User: The target is the bacterial addiction module antidote protein of the HigA family.

Target sequence: MAPTGISQNRLAGALGVNPRRISELVNGKRTFTADTALRLARFFDVSPRFWMGLQAQYDLDRAADALDGRLEREVQPRDELDK

Starting binder: SPPPPEEEARLLLRAAILRILVRDGLPDENLIEYFRRRVRTSPDIGDDIRALMLEVIDEVIRERRRQ

The two are predicted to dock like this:
């Protein structure tokens, strides 16, 4: 089990956010935003681009799975237009 | 009493990794390896945080595979 609400309160303080925001992030009820990425970047001393890049790749993979081949049927590459 | 800084960092890393990598079930192996490679090679991550991130990724994936 994840740490108690006291631990989440300390994390919220460290990130400068409301404890509810930490709880929602942990429980999957809140998306990972650029604001969150900036706060994590400062806390861990890593680039915010690092965090957002990881989420972007996840989102691309999920979208590709959901499209399930429709992209090739629905969108013609630019170099194939009018040829 | 409040947890030491390393335990606090580990808890936060778990939350972030869960929200990014394991939102709607296990990602495929290509995405997991992409995440590991990004952590392993990023010039903007200090060595102690890098090691911790790699540990957390493996732990999270192992726990989710057990379910």
């Amino acid at each position: 089990m994840a740490p108690t609400g006291i631990s989440q309160n300390r994390l919220a303080g460290a990130l400068g956010v409301n404890p509810r925001r930490i709880s929602e992030l942990v429980n999957g009820k809140r998306t990972f935003t650029a604001d969150t990425a900036l706060r994590l970047a400062r806390f861990f001393d890593v680039s915010p681009r690092f965090w957002m890049g990881l989420q972007a790749q996840y989102d691309l993979d999920r979208a590709a799975d959901a499209l399930d081949g429709r992209l090739e049927r629905e969108v013609q590459p630019r170099d194939e237009l009018d040829k | 009493s409040p947890p030491p800084p390393e335990e606090e960092a580990r808890l936060l890393l778990r939350a972030a990794i869960l929200r990014i990598l394991v939102r709607d079930g296990l990602p495929d192996e290509n995405l997991i390896e992409y995440f590991r490679r990004r952590v392993r090679t990023s010039p903007d991550i200090g060595d102690d945080i890098r090691a911790l991130m790699l540990e957390v990724i493996d732990e999270v994936i192992r726990e989710r595979r057990r379910q």

Advisor: Every structure and binding outcome here comes from a model, and none is measured.

User: In what direction, if any, would the binder mutations Pro2 to Arg, Arg19 to Tyr and Arg23 to Ile move binding?

Advisor: Downward, in the prediction, with no reliable placement on the target. In the parent sequence, Pro2 touches target Arg10, Arg19 hydrogen-bonds to the backbone of target Arg30, and Arg23 forms a salt bridge with target Asp59. Losing those polar links may contribute.

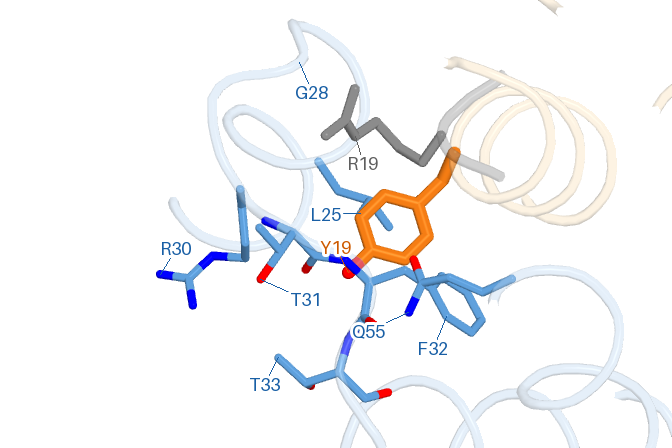
Arg19 to Tyr, overlaid on the parent's pose near target Leu25, Gly28 and Arg30, with the old side chain gray, the new one orange and target residues blue. Each close-up shows one of several predicted models, with close polar atoms joined by dashes; the text counts only contacts that most of the models share.

User: What's the binding outcome of Glu8 to Arg with Arg23 to Ala?

Advisor: A predicted reduction, with no dependable pose. Glu8 pairs with target Arg10, so arginine there could turn attraction into repulsion. Alanine also cannot keep Arg23's salt bridge.

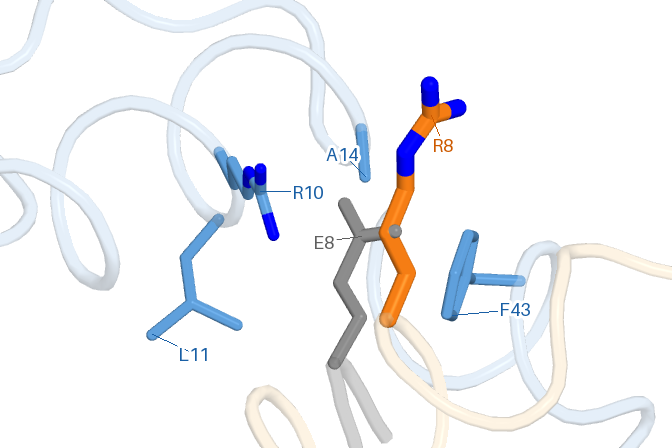
Glu8 to Arg beside target Arg10 and Leu11.

User: Would Pro2 to Ala and Leu13 to Val be worth keeping?

Advisor: No, predicted binding declines and the pose is uncertain. Leu13 rests against target Phe44 and Trp51, which the shorter valine may struggle to reach, though Pro2's contact with target Arg10 is also at stake.

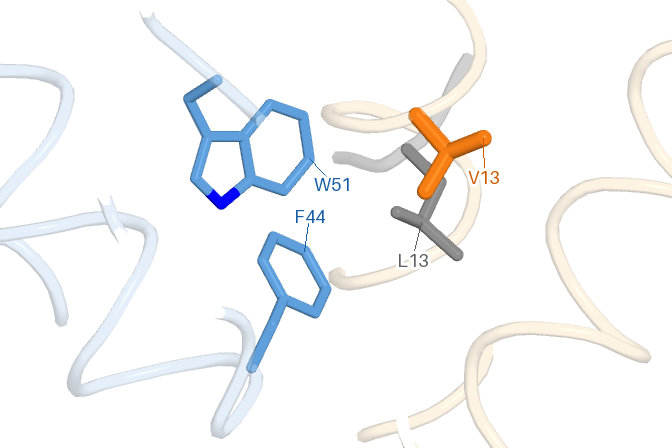
Leu13 to Val beside target Phe44 and Trp51.

User: Should I expect Leu12 to Glu, Ala15 to Arg and Arg38 to Tyr to boost binding?

Advisor: No, expect a decline, with no settled pose. Leu12 sits among target Leu11, Leu15, Leu40, Phe43 and Phe44, where burying a charge would probably be costly. The other mutations put different bulk against target Val26, Phe50 and Leu54, so the cause is not isolated.

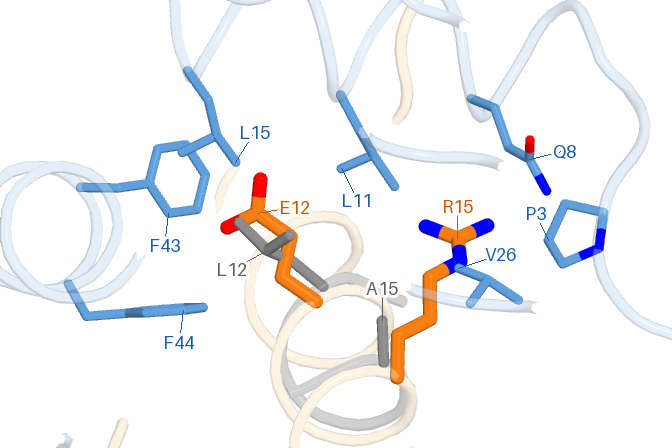
Leu12 to Glu and Ala15 to Arg, overlaid on the parent's pose near target Leu11, Val26 and Phe43.

User: Which way would Arg19 to Met and Val22 to Gly move binding?

Advisor: Upward, the model predicts, and this becomes the parent sequence. Met19 gives up arginine's hydrogen bond and nestles against target Leu11, Ile22, Leu25 and Val26, a greasy patch that plausibly suits its flexible, nonpolar chain. The loop residue at binder position 22 makes no lasting contact before or after, but glycine's flexibility could matter, since the whole pose shifts.

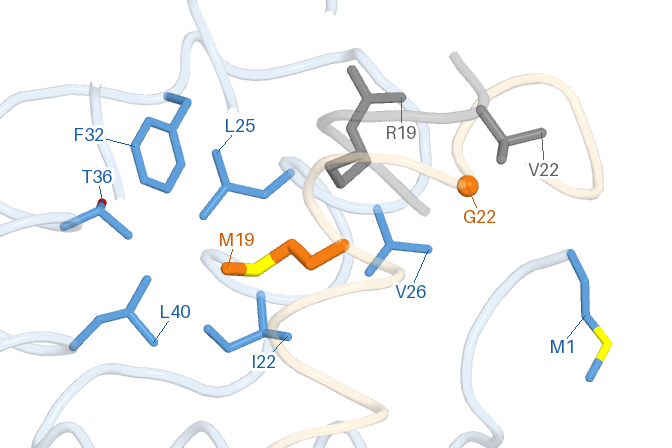
Arg19 to Met and Val22 to Gly, with target Ile22, Leu25 and Val26.

User: What comes of Leu13 to Ile with Glu33 to Gln?

Advisor: A reduction in predicted binding, without a trustworthy pose. Leu13 touches target Phe44, while Glu33 has no regular partner on the target. Both changes are conservative, and the contacts don't explain the loss.

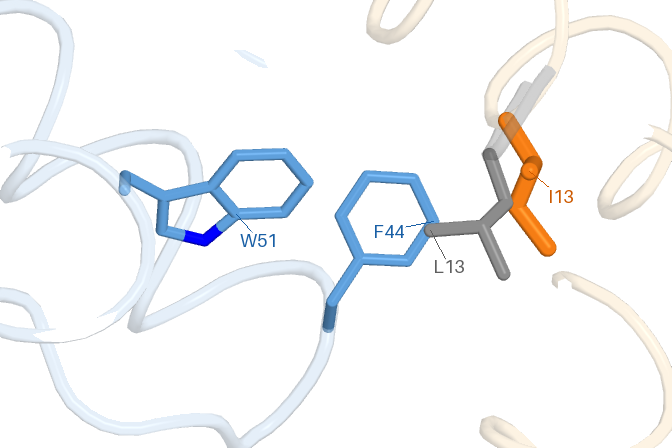
Leu13 to Ile near target Phe44 and Trp51.

User: Are Glu8 to Arg, Leu12 to His and Leu18 to Glu worth adopting?

Advisor: No, predicted binding falls sharply, and no convincing pose emerges. Arg8 again puts a positive charge near target Arg10. Leu12, against target Phe43 and Phe44, and Leu18, against target Pro3, both become more polar, but their separate effects are unknown.

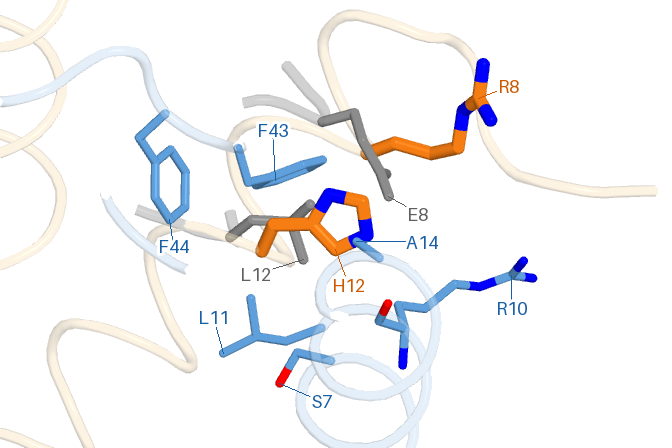
Leu12 to His and Glu8 to Arg near target Arg10, Leu11 and Phe43.

User: Should I expect a boost from Leu11 to Phe and Arg14 to Tyr?

Advisor: No, a decline is predicted. Phe11 only grazes target Pro3 and Ser7, whereas leucine leans on target Arg10. Tyr14 gains contact with target Ala2 and Pro3, but binder Leu12 loses target Phe44. The rings may trade a useful hydrophobic contact for peripheral ones.

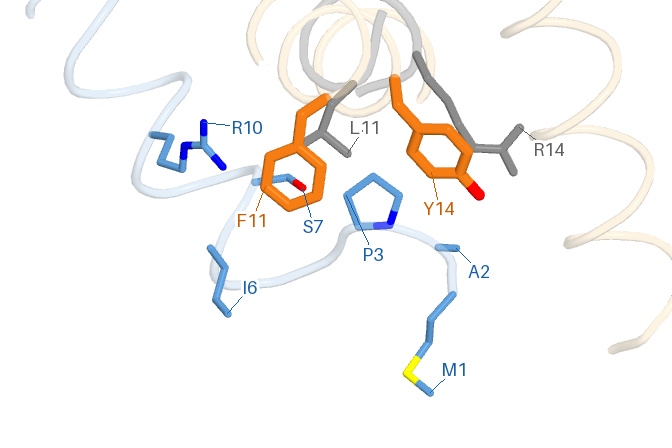
Leu11 to Phe and Arg14 to Tyr near target Ala2, Pro3 and Ser7.

User: In what direction would Leu12 to His, Ala15 to Ile and Ile17 to Phe take binding?

Advisor: Upward in the model, and this design becomes the parent sequence. His12 keeps leucine's contacts with target Leu11, Phe43 and Phe44. Ile15 extends beyond alanine's contact with target Pro3 to reach Ser7, Gln8 and Leu11. Phe17 meets target Trp51 and Leu54, where isoleucine has no consistent contact. The larger side chains probably fill unused space, and histidine is tolerated in this combination.

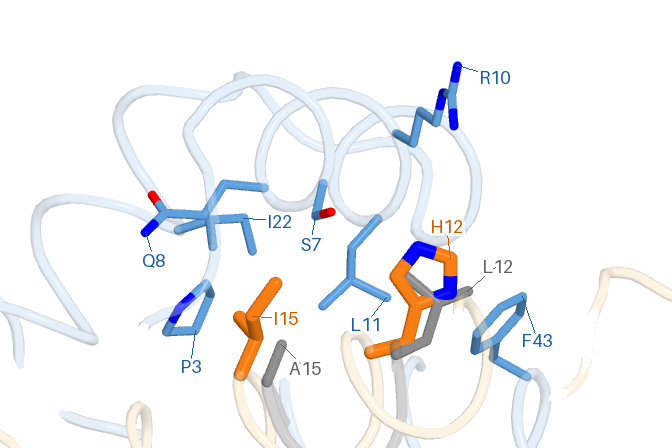
Leu12 to His and Ala15 to Ile near target Pro3, Gln8, Leu11 and Phe43.

User: What's the outcome of Leu18 to Ile and Glu63 to Phe?

Advisor: No meaningful shift is predicted, so the parent sequence stays. Ile18 touches target Pro3 and Val26 just as leucine does. Phe63 trades a hydrogen bond with the backbone of target Met1 for contact with target Ala2, apparently an even exchange.

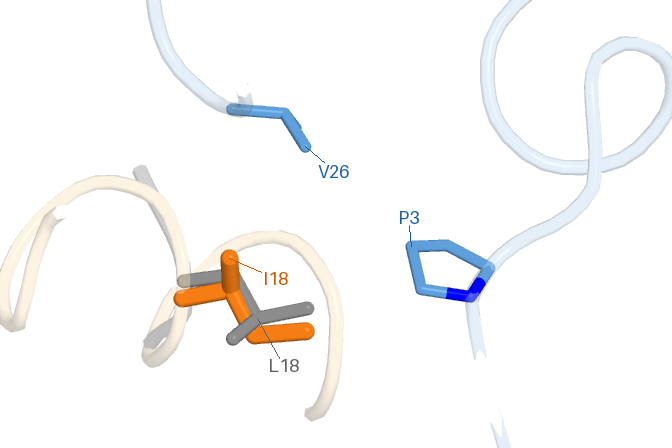
Leu18 to Ile beside target Pro3 and Val26.

User: Would Ala16 to Arg, Met19 to Gln and Ile45 to Thr be worth keeping?

Advisor: No, predicted binding drops steeply, with no credible pose. Ala16 fits against target Leu40 and Trp51, probably leaving little room for arginine. Met19 contacts target Ile22 and Leu25, and Ile45 contacts target Val46 and Phe50. All these mutations bring polar groups to hydrophobic surfaces, a likely shared problem.

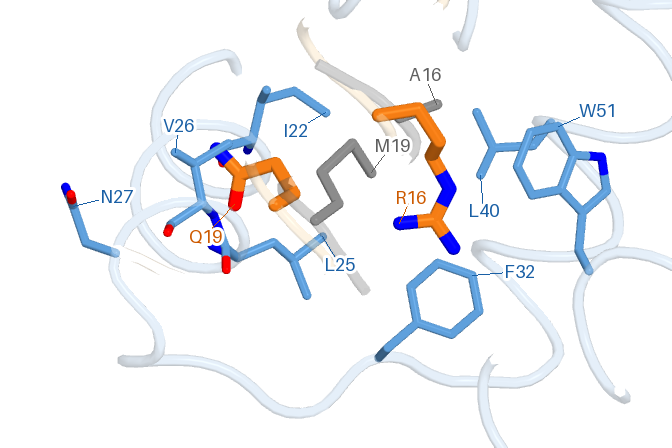
Met19 to Gln and Ala16 to Arg, overlaid on the parent's pose near target Ile22, Leu25, Leu40 and Trp51.

User: Should I expect Leu18 to Glu, Asp24 to Asn and Ile61 to Arg to boost binding?

Advisor: Yes, a boost is predicted, making this the parent sequence. The contacts don't explain it. Glu18 keeps target Val26 but loses Pro3. Asn24 gives up aspartate's salt bridge with target Arg62 and merely brushes target Val26 and Asn27. Binder position 61 stays out of steady contact, and Phe17 loses target Trp51.

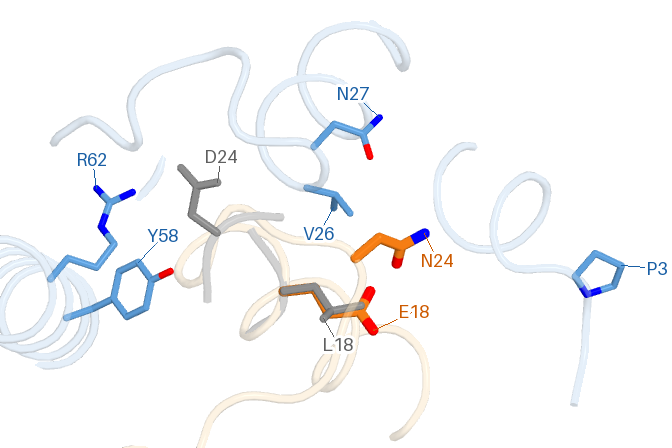
Leu18 to Glu and Asp24 to Asn near target Val26, Asn27 and Arg62.

User: Where would Ala9 to Gln and Ile49 to Val move binding?

Advisor: Nowhere much; predicted binding stays put, as does the parent sequence. Gln9 loses alanine's faint contact with target Phe44. Val49 only skims target Phe44 and Val46, whereas isoleucine rests on Val46. Both positions seem peripheral.

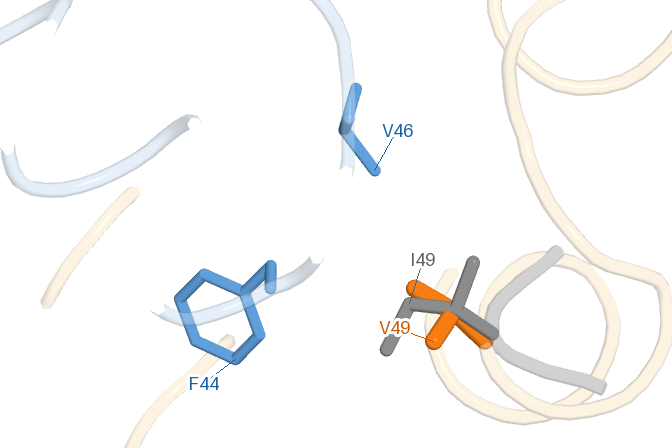
Ile49 to Val near target Phe44 and Val46.

User: What's the binding outcome of Leu11 to Ile, Glu18 to Arg and Arg23 to Met?

Advisor: No real change in the prediction, so these aren't carried forward. Ile11 grazes target Ser7 as leucine does, and Arg18 still touches target Val26 despite the reversed charge. Met23 keeps the backbone-to-backbone hydrogen bond with target Val26, which needs no particular side chain.

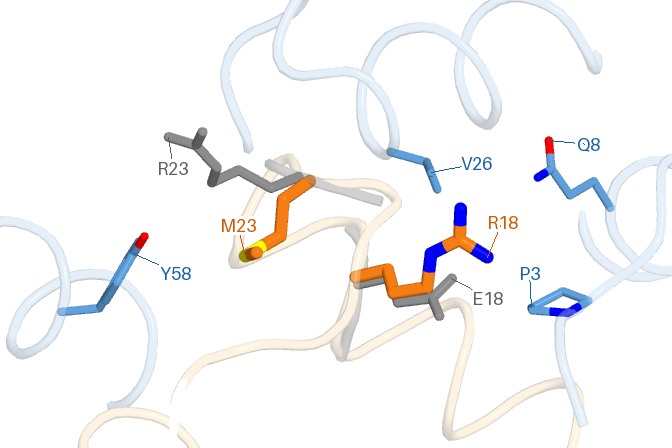
Glu18 to Arg and Arg23 to Met near target Val26 and Tyr58.

User: Are Tyr34 to Ala and Phe35 to Trp worth keeping?

Advisor: Yes, predicted binding improves, and both enter the parent sequence. Trp35 keeps phenylalanine's contact with target Leu54, reaches target Gln57 and hydrogen-bonds to the Leu54 backbone, something its ring NH allows. Ala34 retains little of tyrosine's contact with target Gln57 and may make room for the larger ring, though neither mutation is tested alone.

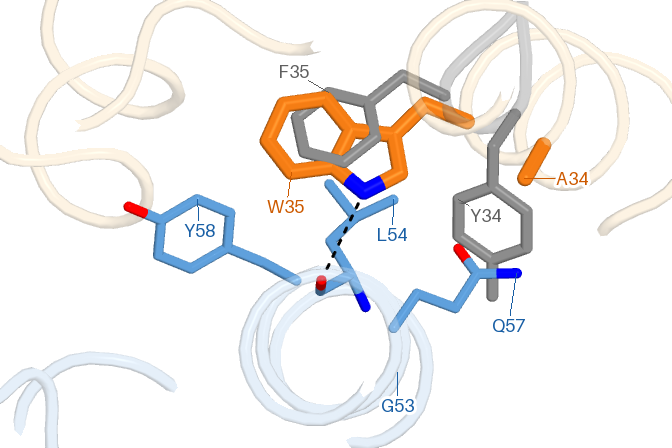
Phe35 to Trp and Tyr34 to Ala beside target Leu54 and Gln57.

User: Should I expect Leu11 to Ala and Leu13 to Ile to boost binding?

Advisor: Yes, the model predicts a boost, and both are kept. Ala11, like leucine, hardly reaches the target, and Ile13 preserves contact with target Phe44. Elsewhere, Phe17 regains target Trp51 and Asp44 meets target Ser47, suggesting a subtle repacking. Ile13 also appears in an earlier, poorer design, so its effect seems to depend on the accompanying residues.

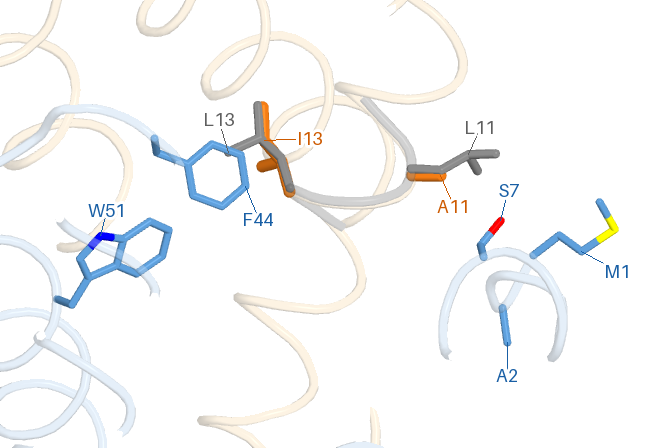
Leu11 to Ala and Leu13 to Ile near target Ser7, Phe44 and Trp51.

User: Which design is best overall?

Advisor: That last one, which has a confidently modelled interface and is predicted to bind far better than the starting binder.

Final sequence: SPPPPEEEARAHIRIAFEMILGRNGLPDENLIEAWRRRVRTSPDIGDDIRALMLEVIDEVRRERRRQ

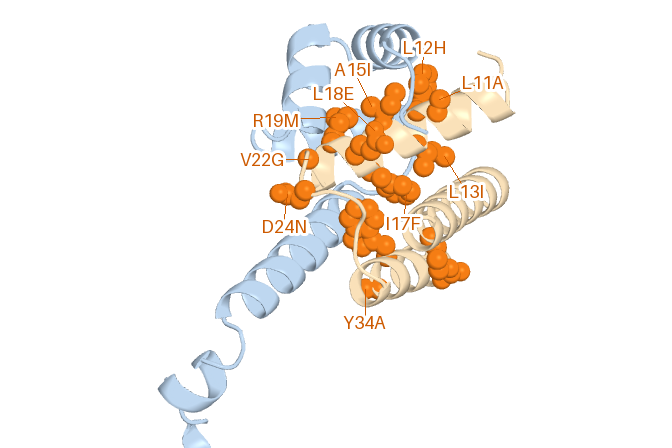
The final complex, with the target pale blue, the binder pale orange and side chains that differ from the start as orange spheres.

User: What does this target want from a binder?

Advisor: The predictions favor broad hydrophobic coverage. On the binder's first helix, that means His12 or leucine against target Phe43 and Phe44, Ile13 against target Phe44, and Ile15 against target Pro3 and Leu11. A small Ala16 and an aromatic Phe17 meet target Trp51, Met19 covers target Ile22 and Leu25, and Ile20 reaches target Phe32 and Leu54.

Further along, they favor Trp35, with a small neighbor at 34, against target Leu54 and Gln57, and nonpolar Val39, Ile45 and Met53 around target Phe50. Glu8 supplies a negative charge opposite target Arg10, while binder position 18 accepts varied chemistry.

The predictions argue against arginine at binder position 8, charged residues at 12 or 16, polar replacements at 19 and 45, and aromatic rings at 11 and 14 together. Every design combines mutations, so each single-position preference remains an inference.